Biochemist: A tryptophan sits on one strand of our target, a carboxypeptidase-like regulatory domain-containing protein from Flavobacteriaceae. Facing it is a 74-residue helical minibinder.

Target: MTTGILIGLISCSKKIYSCGLEPVLNIVSIDSEILNLKRIGIADTTLASISGKIYAKSINEKDTLTDNFAFTNIWVRDLKTDSLIGTTSDSKGEFQFTMPASEYDLQVQFIGFNNLKVKNVKVGTGEIISFSAILGQGDGTTEYKWNQVEFYNNTNK

Starting binder: SSIVEEVAEAIEAGDAERAERVIREKHDEASIEELKEVERILYENSDKLEEDEVQDLMLLISYYLLEKGERYGQ

The two are predicted to dock like this:
Amino acid sequence: MTTGILIGLISCSKKIYSCGLEPVLNIVSIDSEILNLKRIGIADTTLASISGKIYAKSINEKDTLTDNFAFTNIWVRDLKTDSLIGTTSDSKGEFQFTMPASEYDLQVQFIGFNNLKVKNVKVGTGEIISFSAILGQGDGTTEYKWNQVEFYNNTNK
Amino acid sequence: SSIVEEVAEAIEAGDAERAERVIREKHDEASIEELKEVERILYENSDKLEEDEVQDLMLLISYYLLEKGERYGQ
């Protein structure tokens, strides 16, 4: 049974060194990622809408976690007018906002996480767009282009 | 007092209107690092304000961070 102590010491020692001392000091960058970005309908309205949910990935003592990411900032910049329209996720990581039809650069931002940028998002009149993403821990940017993101027809088109 | 200290005091007092006023008055003299610290303090103390107050303040801070980043070639 003292052999069990030796086995436990080996496992604990290596896990303690691996989990606690060097990886934390060498900040790991986790890419942000799009979970979905798709047109799901068209409303009988002038303004389009984007809605969805933001998650986080970060490192804790043992594992990478994904949580609902409250209070992150979601921006669209109108490429025709240079106007900014934005909102912030709620305590459940959920958001919704509306914008005129145009072409936009979309950005999700919070300190300590890689900015997520989606370039050249085309938004039509009354379009209902679903957008959900994961922000990864880091100090850089993860960038996508619209033509590299799938769209789904959701009206039997 | 710095923007960081004044906003922290306002948040501790549960005073979102004061926090907003400080941010609007002092963002231009603040560094990017100070605005990031304001964002961190707000997030860590979000339970001292109403959810919509936190959302509005977060969006305001994020707007000024974007503005400074554009001026400094971020």

Structural biologist: That is the target's W75, on a face shared with F71 and F110. Every structure and every effect of a mutation here is computed by a prediction model, not measured.

Biochemist: The binder's S46, in helix 3, touches target F71. Is S46K tolerated without loss of affinity?

Structural biologist: Yes, and predicted affinity even improves, so this becomes the parent sequence. Lysine still meets F71, and its longer hydrocarbon stem may cover the ring better.

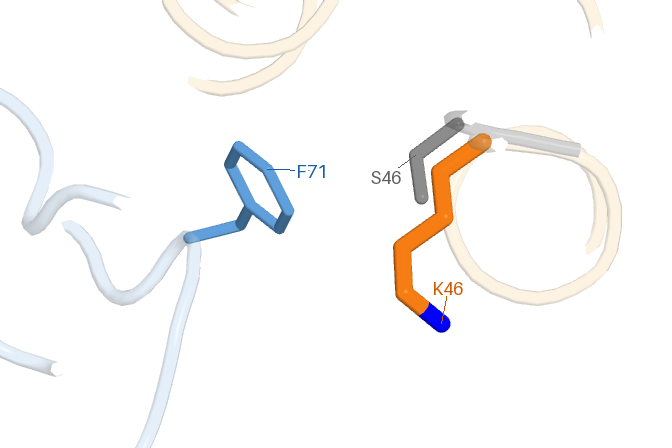
S46K beside F71, with the old side chain gray, the new one orange and target residues blue. In every panel, a dashed line is a polar contact in that particular model; some don't hold up in repeat predictions, and the text doesn't count them.

Biochemist: Y43 rests on target F71 and F110, E44 has no steady partner, and S62 hydrogen-bonds to target W75 and Q109. Is Y43L+E44I+S62L favourable?

Structural biologist: No, it is predicted to be strongly unfavourable, with no reliable placement of the binder. Losing the aromatic ring or the serine hydroxyl could each be responsible.

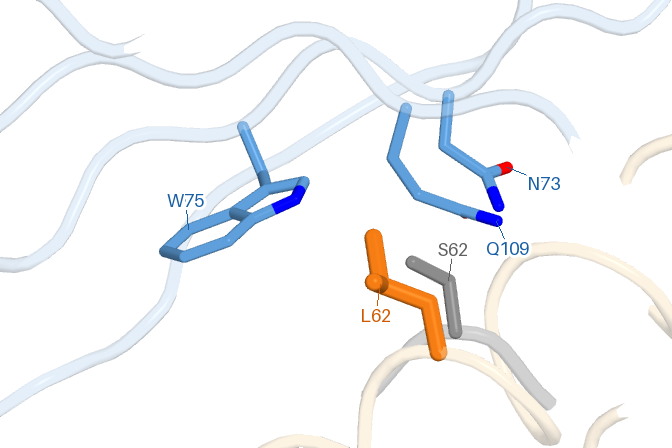
S62L with target N73, W75 and Q109.

Biochemist: E70 forms a salt bridge with target R77. Is binding impaired by E70G?

Structural biologist: No, predicted binding is preserved, and the parent stays. The binder shifts and the bridge disappears, suggesting that this charge pair is dispensable.

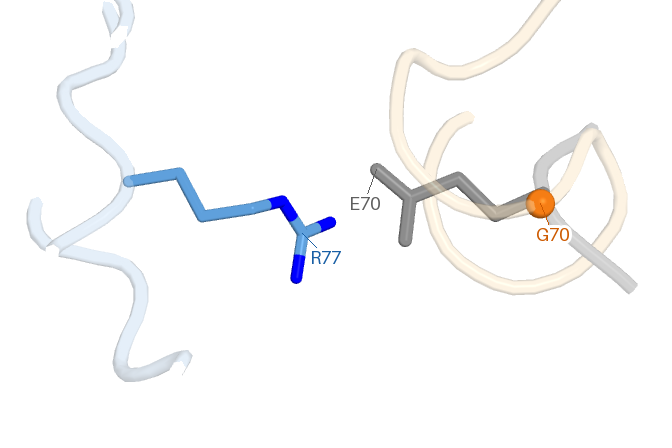
E70G with target R77.

Biochemist: L59, in helix 4, lies against target N73, W75, G86 and T87. Would swapping the parent for L59Y improve our hit?

Structural biologist: No, the prediction is a large setback, with no convincing complex. Tyrosine is probably too bulky for a spot so close to the target's strands.

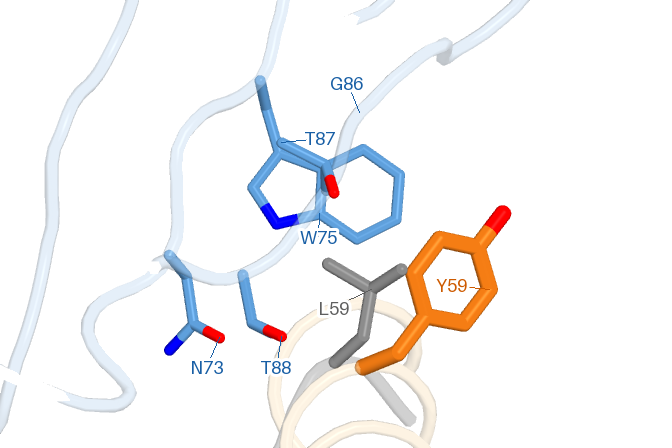
L59Y with target N73, W75, G86, T87 and T88.

Biochemist: R40 grazes target I111, Y43 covers F71 and F110, and L66 touches W75. How would you classify R40L+Y43L+L66H?

Structural biologist: Strongly affinity-reducing in the model, which finds no dependable binding position. Y43L recurs from round 2, casting suspicion on losing that ring, but it never appears alone.

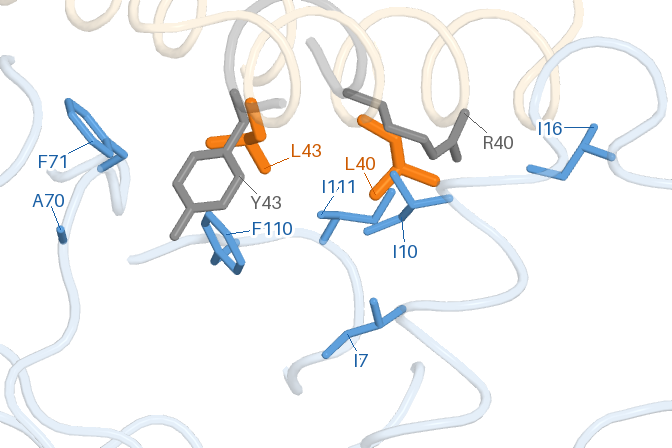
Y43L and R40L with target residues including F71, F110 and I111.

Biochemist: E39 hydrogen-bonds to target Q109 and the backbone of I111. Is E39D tolerated?

Structural biologist: No, predicted affinity is lost. Aspartate still touches I111 but makes neither bond. The charge is unchanged, so reach is the likely problem.

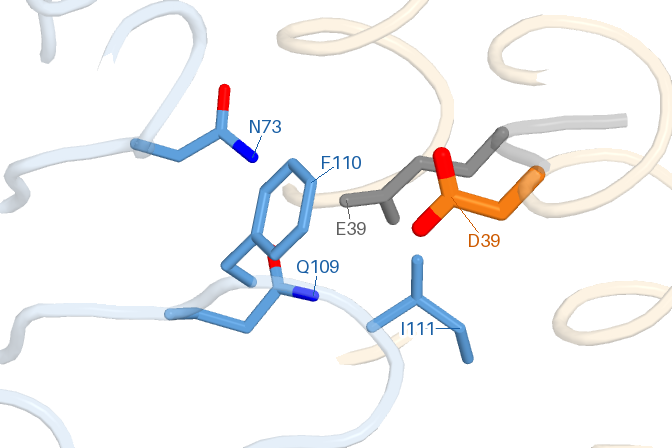
E39D with target N73, Q109, F110 and I111.

Biochemist: Is E39F+L59T favourable? It replaces that same glutamate and the leucine beside target W75.

Structural biologist: No, very unfavourable by prediction. Phenylalanine contacts target F110 and I111 without hydrogen bonds, while threonine bonds to T88. The binder moves, pulling its M58 off target F71 and F110, so the new contacts apparently cannot replace the old.

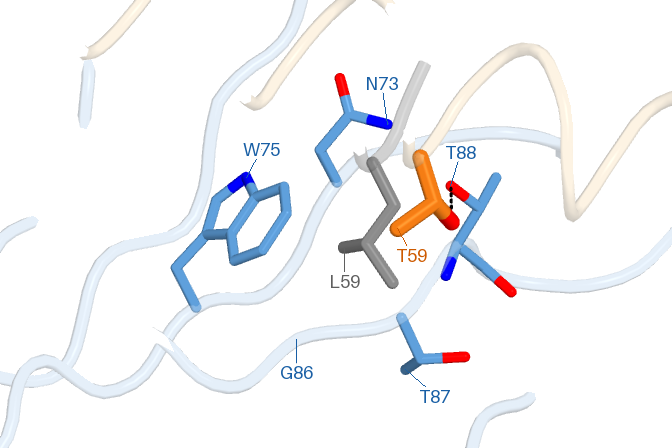
L59T with target N73, W75, G86, T87 and T88.

Biochemist: Q55 touches target F71, T88 and D90 and bonds to the S89 backbone; Y72 has no steady partner. Does Q55R+Y72L impair binding?

Structural biologist: Not at all; predicted binding is enhanced, giving a new parent. Arginine hydrogen-bonds to both backbone and side chain of target T88, and its charge may suit nearby D90. L72 makes no lasting contact, though its contribution cannot be excluded.

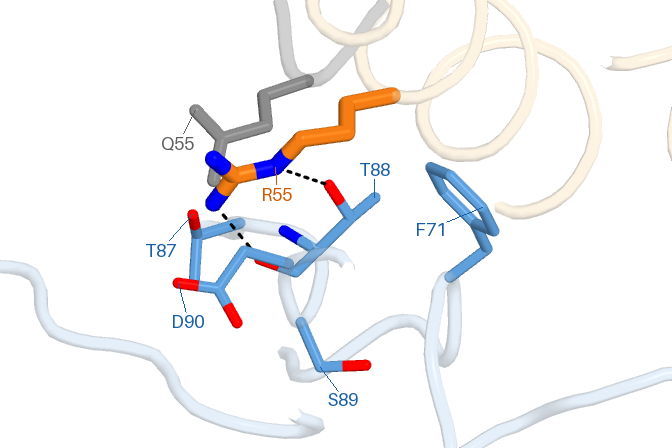
Q55R with target F71, T87, T88, S89 and D90.

Biochemist: L66 now touches target Q107, while E67 and E70 both pair with R77. Would L66I+E67K+E70D improve our hit?

Structural biologist: No, it is a lateral change in the model, so the parent stands. The binder shifts, I66 meets target W75, and both bridges vanish. Either they matter little or the new packing compensates.

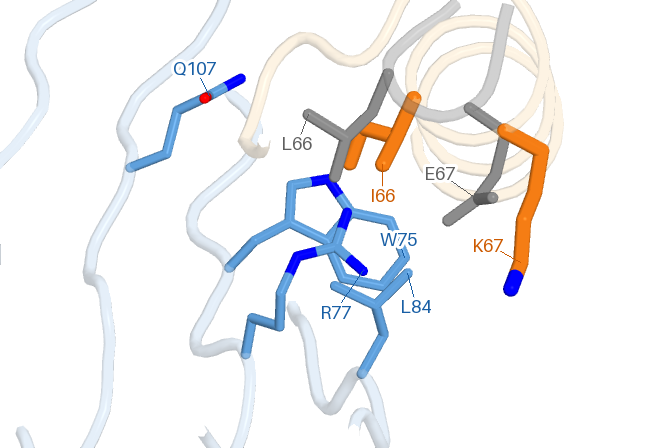
L66I and E67K with target W75, R77, L84 and Q107.

Biochemist: I11 and I23, in helices 1 and 2, have no steady target contact, while L66 meets Q107. Classify I11A+I23M+L66I.

Structural biologist: Predicted to be affinity-reducing. I66 again reaches target W75, but the binder shifts and M58 leaves target F71. The distant mutations might disturb packing between the binder's helices.

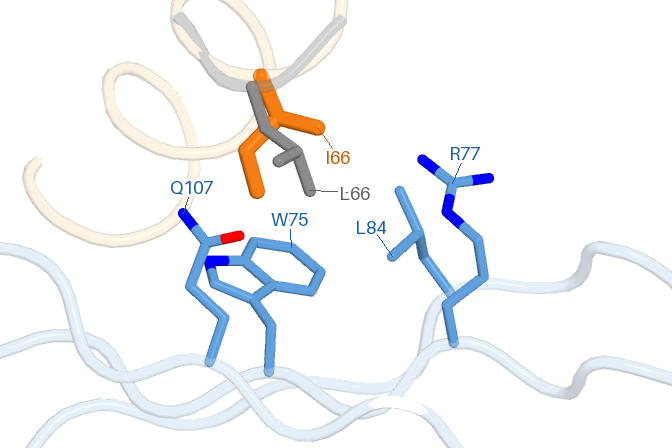
L66I with target W75, R77, L84 and Q107.

Biochemist: K46 leans on target F71. Is K46Y tolerated?

Structural biologist: No, computed affinity falls. Tyrosine also touches F71, while the binder's L59 loses target N73. The contacts give no clear cause, but an aromatic partner is not automatically better.

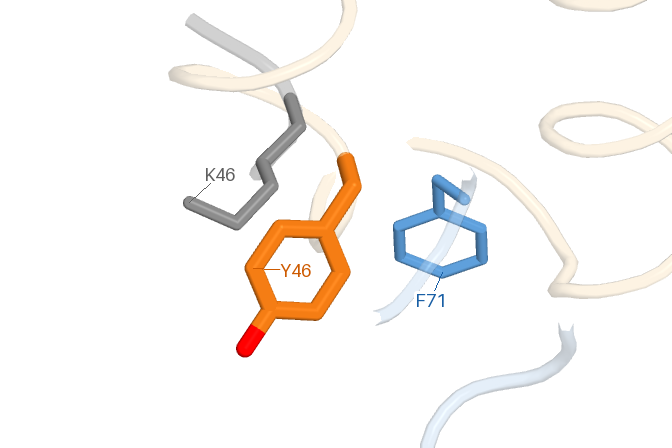
K46Y with target F71.

Biochemist: R40 brushes target I111, E51 and V54 touch F71, and E51 also bonds to the S91 backbone. Is R40F+E51R+V54I favourable?

Structural biologist: No, it is predicted to be highly unfavourable, and the binder's position becomes uncertain. Crowding around target F71 or loss of the S91 bond is plausible, but neither is isolated.

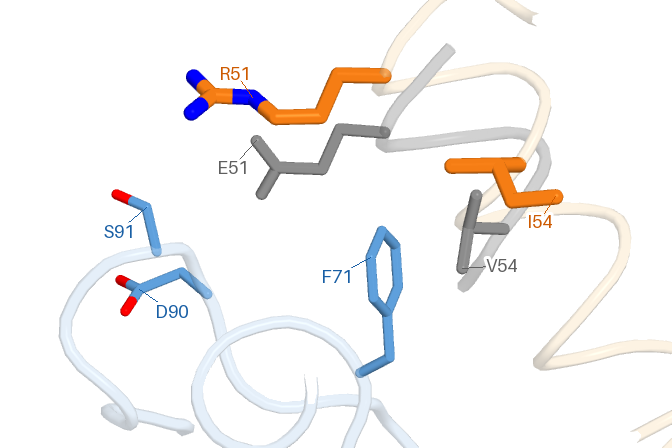
E51R and V54I with target F71, D90 and S91.

Biochemist: E67 pairs with target R77, and the binder's G73 sits in its tail without a steady partner. Is binding impaired by E67K+G73S?

Structural biologist: No, modelled binding is preserved, and we keep the parent. Neither new residue engages the target. A bridge from binder K36 to target D139 also goes, so both salt bridges look optional.

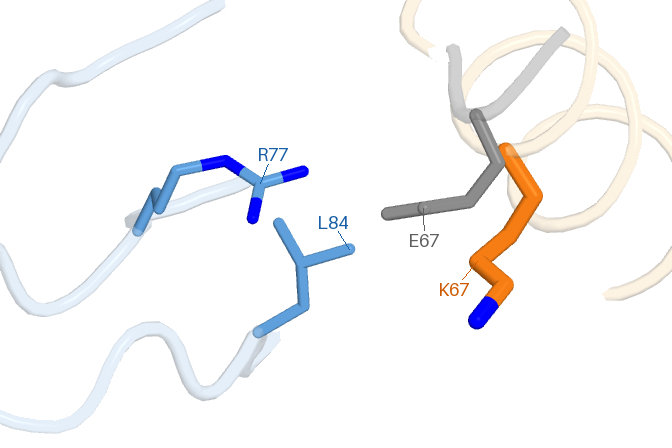
E67K with target R77 and L84.

Biochemist: E5 has no steady contact, S62 bonds to target W75 and Q109, and E70 pairs with R77. Would E5F+S62A+E70Y improve our hit?

Structural biologist: No, a major predicted setback. Alanine still touches target N73 and W75 but loses the hydrogen bonds, and the binder's E39 loses its own too. F5 and Y70 find no partner. I suspect the missing hydroxyl supports a shared polar network, though the other mutations may contribute.

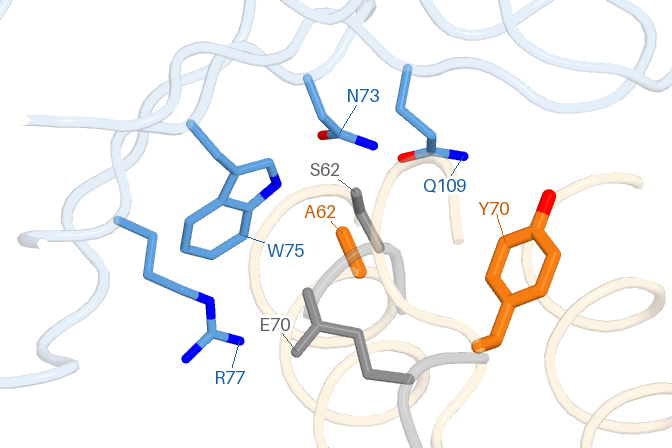
S62A and E70Y with target N73, W75, R77 and Q109.

Biochemist: How would you classify I23M alone, at that helix 2 position away from the target?

Structural biologist: Affinity-reducing, according to the prediction. Methionine makes no steady target contact either, so the effect is presumably indirect, through the binder's fold. It may account for round 10.

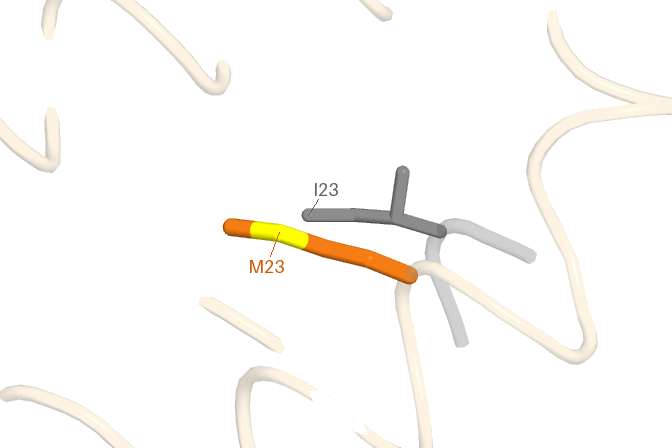
I23M, with no target residue close enough to draw.

Biochemist: E5 lacks a steady partner, and L65 only skims target Q109. Is E5Q+L65A tolerated?

Structural biologist: No, predicted affinity drops. Neither replacement holds a target contact, the binder shifts, and L59 leaves target N73. Alanine might leave helix 4 less well supported.

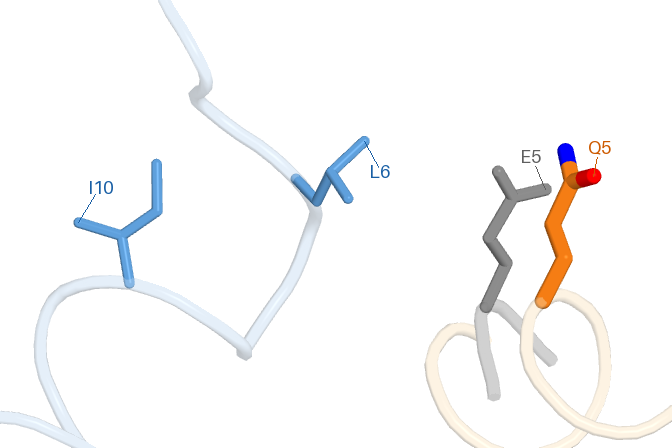
E5Q with target L6 and I10.

Biochemist: Is E5D+L66M favourable, changing that unpartnered glutamate and the leucine on target Q107?

Structural biologist: No, the model finds it unfavourable. Methionine trades Q107 for target W75 and L84, while D5 stays unpartnered. Those contacts do not explain the decline.

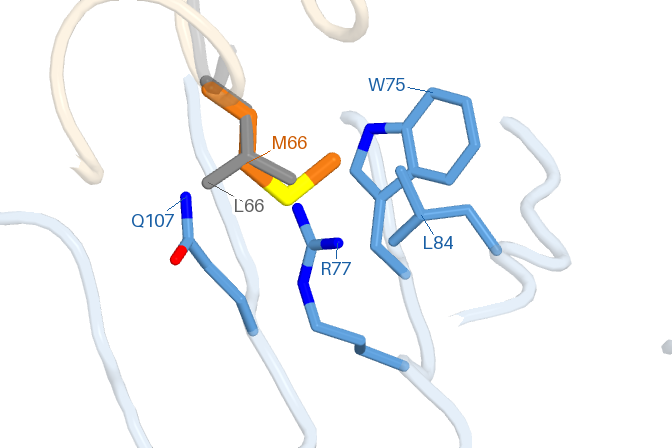
L66M with target W75, R77, L84 and Q107.

Biochemist: E5 is unpartnered, L59 spans target N73, W75 and G86 through T88, and E67 pairs with R77. Does E5R+L59A+E67D impair binding?

Structural biologist: Yes, predicted binding is severely impaired. Alanine hardly reaches the strands, and both bridges to target R77 go. Since those bridges seemed expendable earlier, the lost leucine packing is the likelier cause, although R5 may contribute.

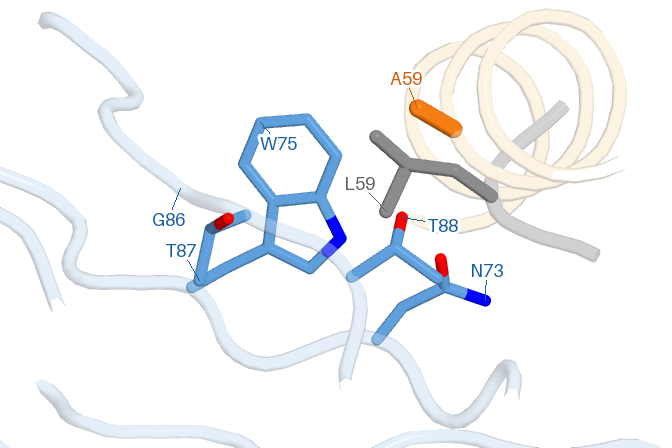
L59A with target N73, W75, G86, T87 and T88.

Biochemist: L65 skims target Q109, L66 touches Q107, and the binder's G69 has no steady contact. Would L65I+L66I+G69E improve our hit?

Structural biologist: Yes, a predicted improvement, and it becomes the parent. I66 contacts both target W75 and Q107, I65 still skims Q109, and E69 brushes N115. Broader packing may help, as may replacing a helical glycine. L66I appeared earlier without a gain, so it cannot take sole credit.

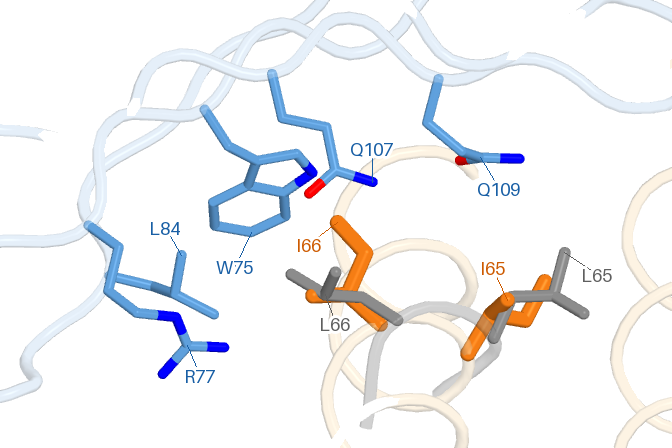
L66I and L65I with target W75, R77, L84, Q107 and Q109.

Biochemist: Which design comes out best overall?

Structural biologist: That one, carrying S46K+Q55R+L65I+L66I+G69E+Y72L. Its interface is confidently modelled, and its predicted binding is far better than the starting design's.

Final binder: SSIVEEVAEAIEAGDAERAERVIREKHDEASIEELKEVERILYENKDKLEEDEVRDLMLLISYYIIEKEERLGQ

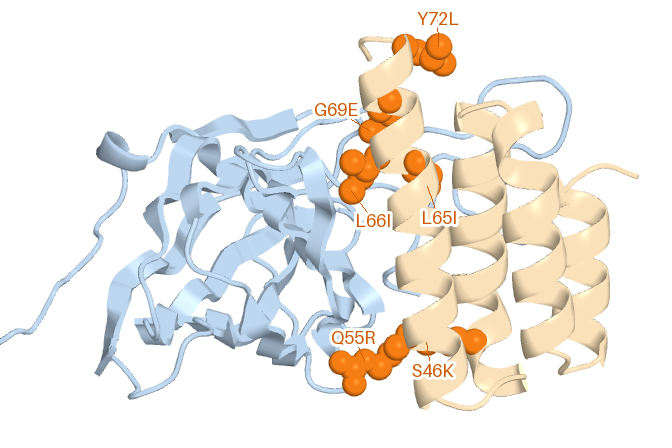
The final complex, with the target pale blue, the binder pale orange and side chains that differ from the start as orange spheres.

Biochemist: What does this target want from a binder?

Structural biologist: The predictions favour covering target F71 and F110 with binder Y43 and M58, with K46, E51 and V54 also around F71. Near target W75 they favour a medium-sized aliphatic residue, leucine, at 59, with Y63 and I66 alongside.

Polar contacts appear to need the right reach: glutamate at 39 for target Q109 and the I111 backbone, a small hydroxyl at 62 for W75 and Q109, and probably arginine at 55 for T88. Salt bridges to target R77 seem negotiable.

The predictions argue against shortening E39, tyrosine at 46 or 59, and methionine at 23, even though that position lies outside the interface. Shrinking L59 or replacing Y43 or S62 also looks risky, though that evidence comes only from combined mutations.